Reading a binder at a helical site, one mutation at a time

Start with R54. It sits on a loop of the target, a positive charge between H53 and the negatively charged D55, beside helices that offer mostly greasy side chains: L14, L17, M18, L58 and L59. K11 adds a second positive charge nearby. What should a binder place against such a mixture?

The target is the C-terminal domain of a TetR/AcrR family transcriptional regulator from unclassified Streptomyces. The binder is an 84-residue minibinder, which meets it mainly through its first and third helices. The structures and binding effects described here are all computed, not measured, and whether any design really binds is unknown.

Target sequence: MNTVLWHIRTKDRLLGLMADSVLGEVDLEDLPGDWREQAAELLRRLRQAMLGHRDGALLVAGTFPVEPNTPAFSERLVTLLFEGCPTRKSAAWTSWSLFCFTLGLVQEEQATPAEFHDRLRETLDEQHFPGRQSVLEDYVSIDYGERFDFGIEQILHSAPATKPRPQTAK

Starting binder sequence: MNFEDLDDEELEEAFIEIVEQIIEESSSSGESFLASSNSNLFDFSGFSEEKKEEIKDLFRVVIRKSEDVIIRTAARFLLDKLLQ

Folding the sequences together gives this model.
Amino acid sequence: MNTVLWHIRTKDRLLGLMADSVLGEVDLEDLPGDWREQAAELLRRLRQAMLGHRDGALLVAGTFPVEPNTPAFSERLVTLLFEGCPTRKSAAWTSWSLFCFTLGLVQEEQATPAEFHDRLRETLDEQHFPGRQSVLEDYVSIDYGERFDFGIEQILHSAPATKPRPQTAK
Amino acid sequence: MNFEDLDDEELEEAFIEIVEQIIEESSSSGESFLASSNSNLFDFSGFSEEKKEEIKDLFRVVIRKSEDVIIRTAARFLLDKLLQ
């Protein structure tokens, strides 16, 4: 085994172990309320675990760990979703939506430079981008906790039930 | 050992060598991973106090001087675990 390949494997292994360690900080017990509230709390704990480490979301996003804490978290989440999602497929894909949203929002929170929102405001042009202009203050909100709660609630309430089938479709 | 005098490649090499020792020392505890979601995956108890001090010194230099954000992040993560 050549030394360069061995060092590359060690970096990948370390990243996987670090990401799994972050997942291991998530307490999987004592989740309150019904299945929606429990799933939301589980993802809130994941958000807090990543926020507890500088670049914690970068660590989790950059790897695909196979260590035990990641499967344990995934098992707990998908099992909660079995109680509310109408199909196994819906539960699996809802769990990915929740995870990817949580990861992406924490990455934004940890990576966004202080001047980003001012630069974003400078690019607004009501004549060319009236939609963006009309929602400016909500669009640039740095209340990541409120945005997290909003997004999680949206995902948990929209997945199973709301779209009527087309009248002519099977 | 004065890690401050290492160039970026030498510093990364020293870091990777130590990480491999940490992983080797920690892998003997694999069963705890299956038992608890809150288990600490990194176990430093197999290192002497002198070695732990050397590791801390290296990681502090890596955090300050490495040009690689991933390496700096890893060093900070491991240093925090070691100081617990």

Each trial alters the running best, the strongest design so far by prediction.

1. Would A74G, on the binder's third helix, be expected to keep, gain or lose binding to the target? A74 touches the target's L14 and M18. Likely to gain, and by a large predicted margin, so G74 is carried forward. The glycine itself makes only slight contact, with L15, M18 and L59, but the pose shifts: the binder's F15, V19 and L78 now gather on M18, while E20 gives up W6 and its H-bond to T10. Perhaps the smaller residue lets the binder settle differently.

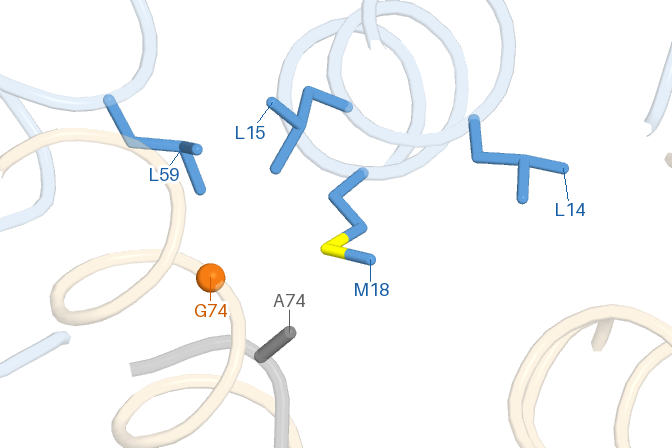
Close-up of A74G, with the old side chain in gray, the new one in orange and the target's L14, L15, M18 and L59 in blue. Each close-up shows one of several predicted models, with close polar atoms joined by dashes; only those that persist from model to model count as bonds in the text.

2. Does S36E weaken or strengthen the predicted association with the target? S36 lies in a binder loop and only grazes P68 and N69. It does neither; the prediction is about level, and the running best keeps its serine. E36 finds no steady partner on the target. A position with so little contact probably has little to lose.

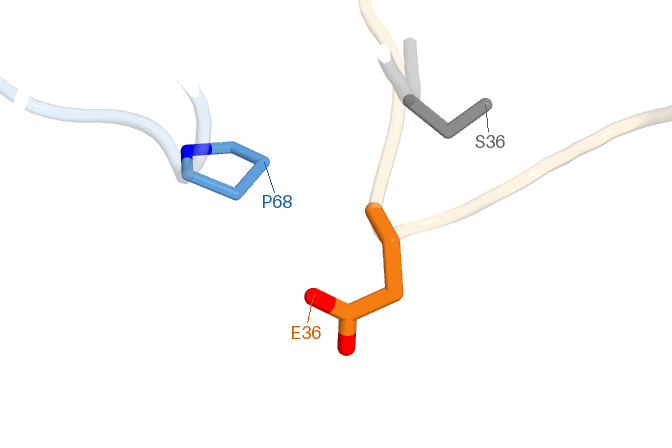
Close-up of S36E near the target's P68.

3. True or false: D80I strengthens predicted binding. D80, on the third helix, forms a salt bridge with the target's R54. False; binding is predicted to become far weaker, and D80 stays. I80 has no steady contact, and small gains elsewhere, V69 on L58 and T73 on D55, do not make up for it. The likely reason is charge: isoleucine has none to offer R54.

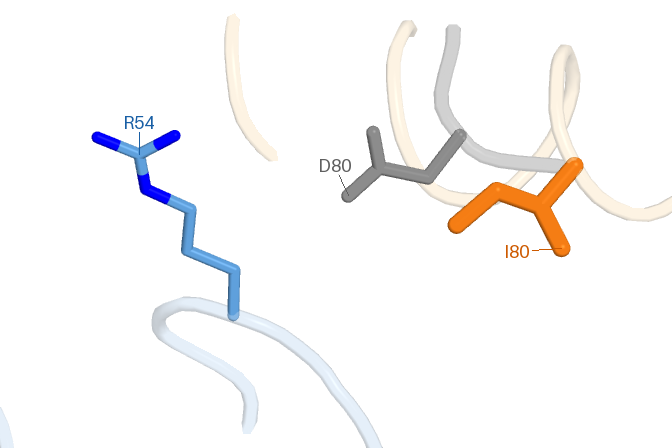
Close-up of D80I beside the target's R54.

4. Might E20L make this a weaker binder? In the running best, E20 on the first helix rests against the target's L14. Not weaker, just equivalent by prediction, so the running best is unchanged. L20 still meets L14 and adds T10. A greasy side chain should suit L14, yet the contacts don't say why the extra reach brings no predicted gain.

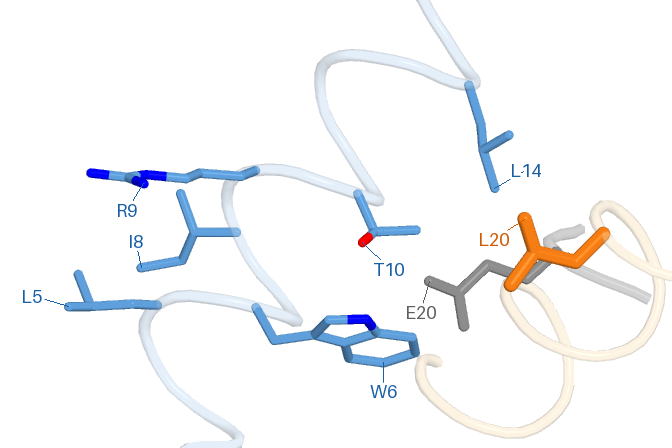
Close-up of E20L, with the target's L5, W6, I8, R9, T10 and L14.

5. Is it true that E20W/I23M/F42V would leave binding unaffected? E20 touches L14, I23 lightly meets L14 and L17, and F42, in a loop, covers L17, M18 and S21. No, binding is predicted to drop a long way, and none of the three is kept. W20 turns to W6 and R9, M23 reaches R13, and V42 holds only L17. The pose shifts, and F15 and V19 both leave M18. Valine's smaller size may cost cover at position 42, but the trial cannot divide the blame.

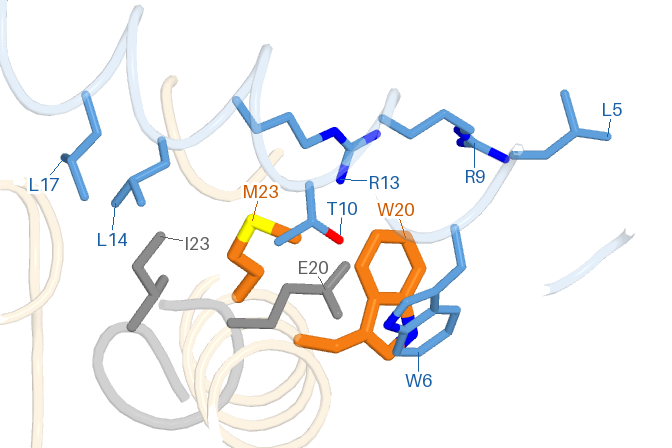
Close-up of E20W and I23M, with the target's L5, W6, R9, T10, R13, L14 and L17.

6. Is E20D/L34R/F77M expected to keep, gain or lose binding? E20 touches L14, L34 has no steady contact, and F77 on the third helix fills a pocket of M18, V22, H53 and L59. Likely to lose it, by a large predicted margin; the running best stands. M77 keeps M18 and H53 but gives up V22 and L59, D20 only grazes L14, and R34 remains without a steady partner. Losing the aromatic ring at 77 is a plausible cause, though the three mutations came together.

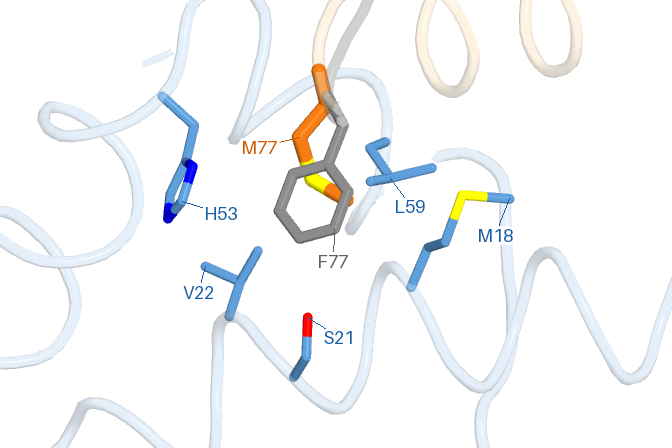
Close-up of F77M, with the target's M18, S21, V22, H53 and L59.

7. Does I16E weaken or strengthen the association? I16, on the first helix, lies against K11 and L14 of the target. It weakens it greatly, by prediction, and I16 is retained. E16 gains an H-bond to H7 and also touches T10, but the pose shifts: F15, V19 and L78 leave M18, and E20 returns to W6 and T10. A charged side chain is probably a poor replacement for a greasy one beside L14.

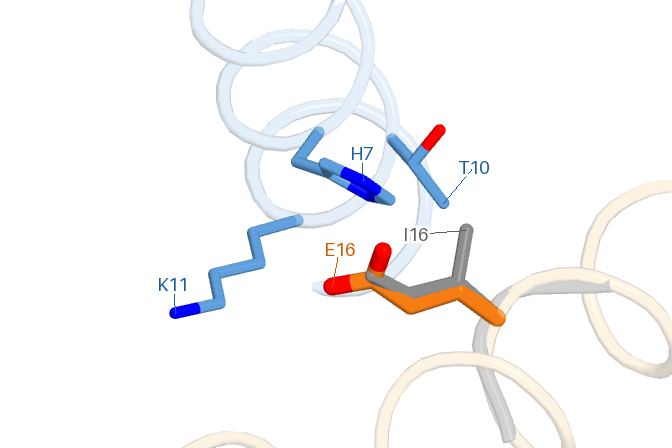
Close-up of I16E, the old binder laid onto the new pose, with the target's H7, T10 and K11.

8. True or false: I16F/I23D/I71L strengthens predicted binding. I16 touches K11 and L14, I23 has light contact with L14 and L17, and I71 on the third helix lies on K11. False; binding is predicted to get far weaker, and the running best is unchanged. F16 spreads over W6, H7, T10 and K11, D23 has no steady contact, and L71 stays on K11. The pose shifts, and F15, V19 and F42 all leave M18. The bulk of F16 may contribute, but this trial alone cannot show it.

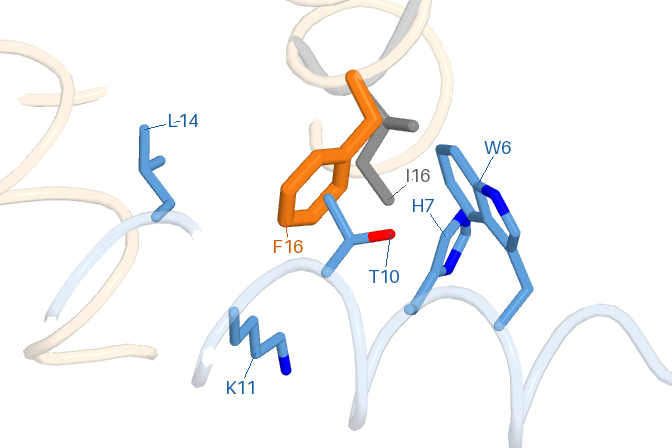
Close-up of I16F, the old binder laid onto the new pose, with the target's W6, H7, T10, K11 and L14.

9. And might I16M, by itself, make a weaker binder? The isoleucine it replaces touches K11 and L14. Yes, a far weaker one by prediction, so I16 stays again. M16 reaches W6, H7, T10 and K11, more residues than before, but not L14. Meanwhile F15 moves from M18 to L14, V19 loses M18, and I70 trades L58 for K11. The longer, more flexible side chain perhaps disturbs its neighbors more than its own contacts repay.

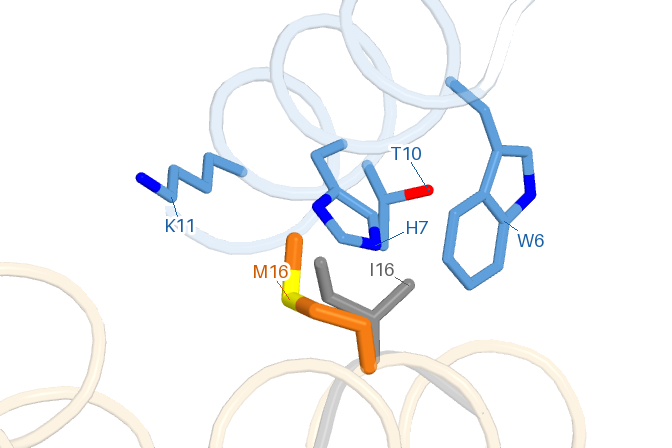
Close-up of I16M, the old binder laid onto the new pose, with the target's W6, H7, T10 and K11.

10. Is it true that F15L would leave binding unaffected? F15, on the first helix, sits on the target's M18. No, binding is predicted to drop by a large margin, and the phenylalanine is kept. L15 meets L14 instead, V19 leaves M18 for I8, and I16 loses K11, while T73 picks up D55. Leucine is greasy too, but smaller and without a ring, which may leave M18 poorly covered.

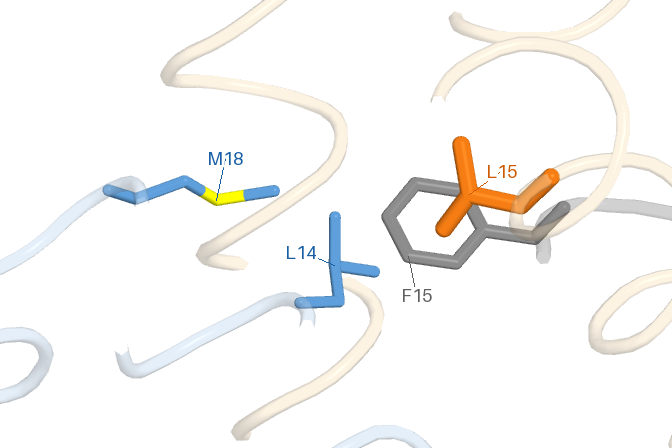
Close-up of F15L, with the target's L14 and M18.

11. What of E24D: is it expected to keep, gain or lose binding? E24, on the first helix, has no steady contact with the target. Likely to keep it; the prediction is about level, and E24 remains. D24 has no steady contact either, though E13 now touches H7. The charge is the same and the position lies off the interface, so little change is unsurprising.

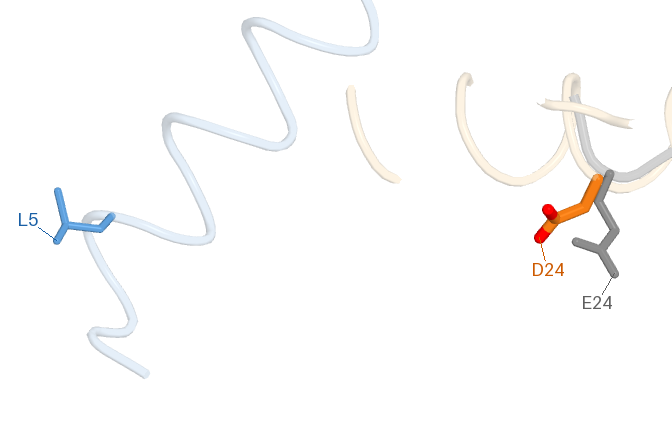
Close-up of E24D near the target's L5.

12. Does I70L weaken or strengthen the association? I70, on the third helix, touches L15, L58 and G62 of the target. It strengthens it, by a plain predicted step, and L70 joins the running best. Yet L70 touches only G62. The contacts don't explain this gain; they would, if anything, suggest the reverse.

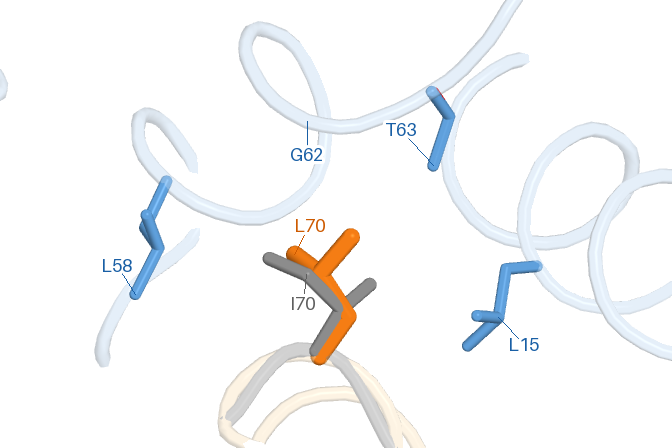
Close-up of I70L, with the target's L15, L58, G62 and T63.

13. True or false: E20L/T73V/R76K strengthens predicted binding. E20 touches L14, T73 touches L59, and R76 lies against R54, a like charge. True, binding is predicted to improve plainly, and all three mutations are carried forward. L20 meets T10 and L14, V73 covers D55, L58 and L59, and K76 keeps R54 while forming a salt bridge with D55. E12 also gains an H-bond to H7. Greasier V73 should suit the two leucines, but the three mutations share the credit, even though E20L alone came out level earlier.

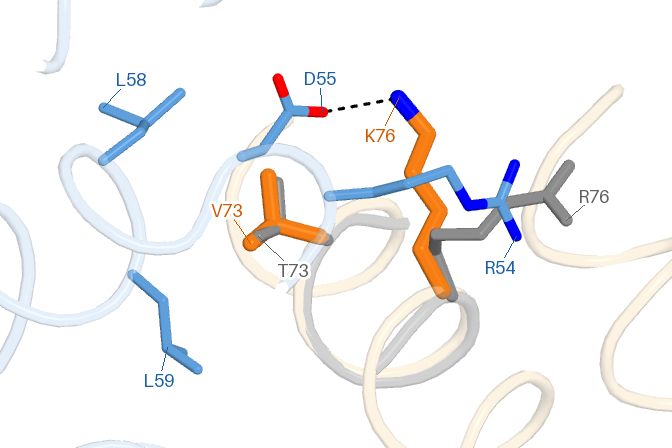
Close-up of T73V and R76K, with the target's R54, D55, L58 and L59.

14. Might K76R, then, give a weaker binder? K76 touches R54 and pairs with D55. Not weaker, just equivalent by prediction, and the running best keeps its lysine. R76 still lies against R54, its like charge, but no longer holds the salt bridge. Both side chains are positive, and that bridge seems to add little here.

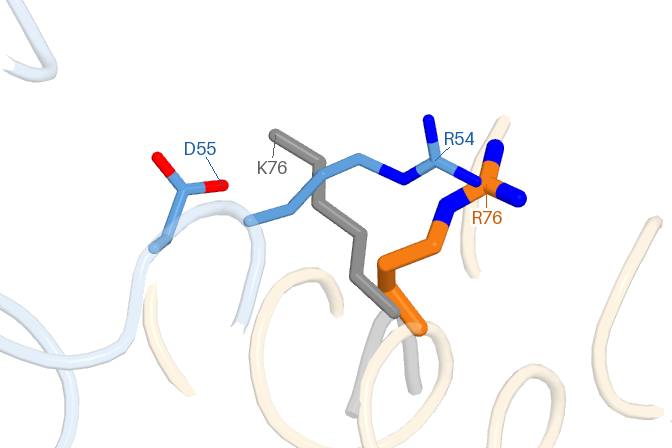
Close-up of K76R, with the target's R54 and D55.

15. Is it true that E12Y/L70F/F77D would leave binding unaffected? E12, on the first helix, has an H-bond to H7 and a salt bridge with K11; L70 touches G62; F77 fills the pocket of M18, V22, H53 and L59. No, binding is predicted to drop severely, and none of the three is kept. The model settles on no dependable arrangement, so new contacts cannot be read. A charged aspartate in a largely greasy pocket is a likely contributor, but not an isolated one.

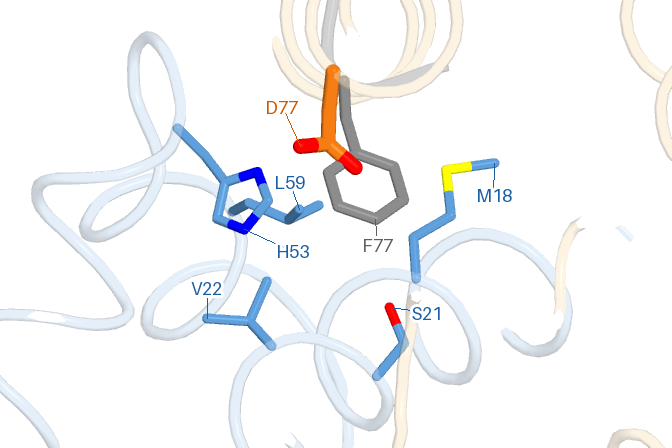
Close-up of F77D, the variant laid onto the earlier design's pose, with the target's M18, S21, V22, H53 and L59.

16. Is I71V expected to keep, gain or lose binding? I71 lies on the target's K11. Likely to keep it; the prediction is about level, and I71 stays. V71 rests on K11 just the same. The two side chains are both greasy and close in size, which probably explains the tie.

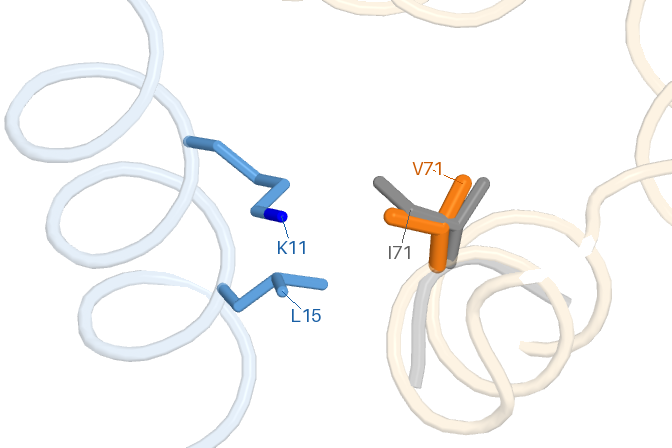
Close-up of I71V, with the target's K11 and L15.

17. Does V19I/I71Y/K76D weaken or strengthen the association? V19, on the first helix, touches L14 and M18, I71 touches K11, and K76 touches R54 and pairs with D55. It weakens it greatly, by prediction, and the running best stands. I19 and Y71 keep their predecessors' contacts. D76 pairs with R54 but brings a like charge close to D55. Elsewhere E12 loses its salt bridge with K11, F15 leaves M18, and I16 leaves K11. Repulsion at D55 may play a part, but the mutations were not separated.

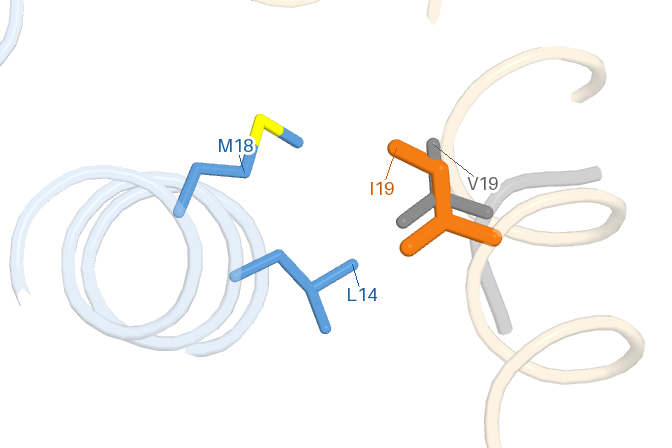
Close-up of V19I, with the target's L14 and M18.

The best design overall is therefore the one from trial 13. It carries A74G, I70L, E20L, T73V and R76K, and is predicted to bind far better than the start.

Final binder sequence: MNFEDLDDEELEEAFIEIVLQIIEESSSSGESFLASSNSNLFDFSGFSEEKKEEIKDLFRVVIRKSEDVLIRVGAKFLLDKLLQ

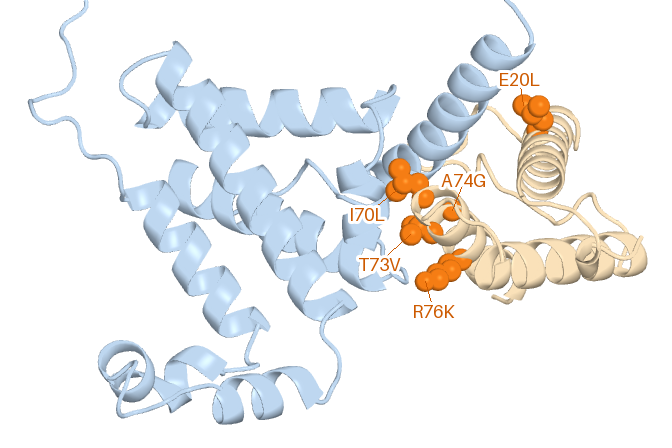
The whole final complex, target in pale blue and binder in pale orange, with the side chains that differ from the start as orange spheres.

So what does this target want from a binder? The predictions favor a greasy first helix against L14 and M18, with phenylalanine at 15 and isoleucine at 16. Leucine at 15 is costly, and so are glutamate and methionine at 16; phenylalanine at 16 failed only in company. On the third helix, they favor glycine over alanine at 74 and leucine over isoleucine at 70. An aromatic ring at 77 looks valuable for the pocket around M18 and H53, though both replacements were tried alongside other mutations.

Charge matters near the loop. Keep an acid at 80 for R54. At 76 lysine and arginine are predicted to serve equally, while aspartate appears only in a losing combination. Valine at 73 suits L58 and L59, but its share of the gain is unproven. Position 20 accepts glutamate or leucine, and 71 accepts isoleucine or valine. Positions 24 and 36, with little or no contact, offer little leverage for the changes tried. Above all, avoid judging a mutation by its own contacts alone: M16 touched more of the target and was still predicted to bind far worse, while L70 touched less and was predicted to bind better.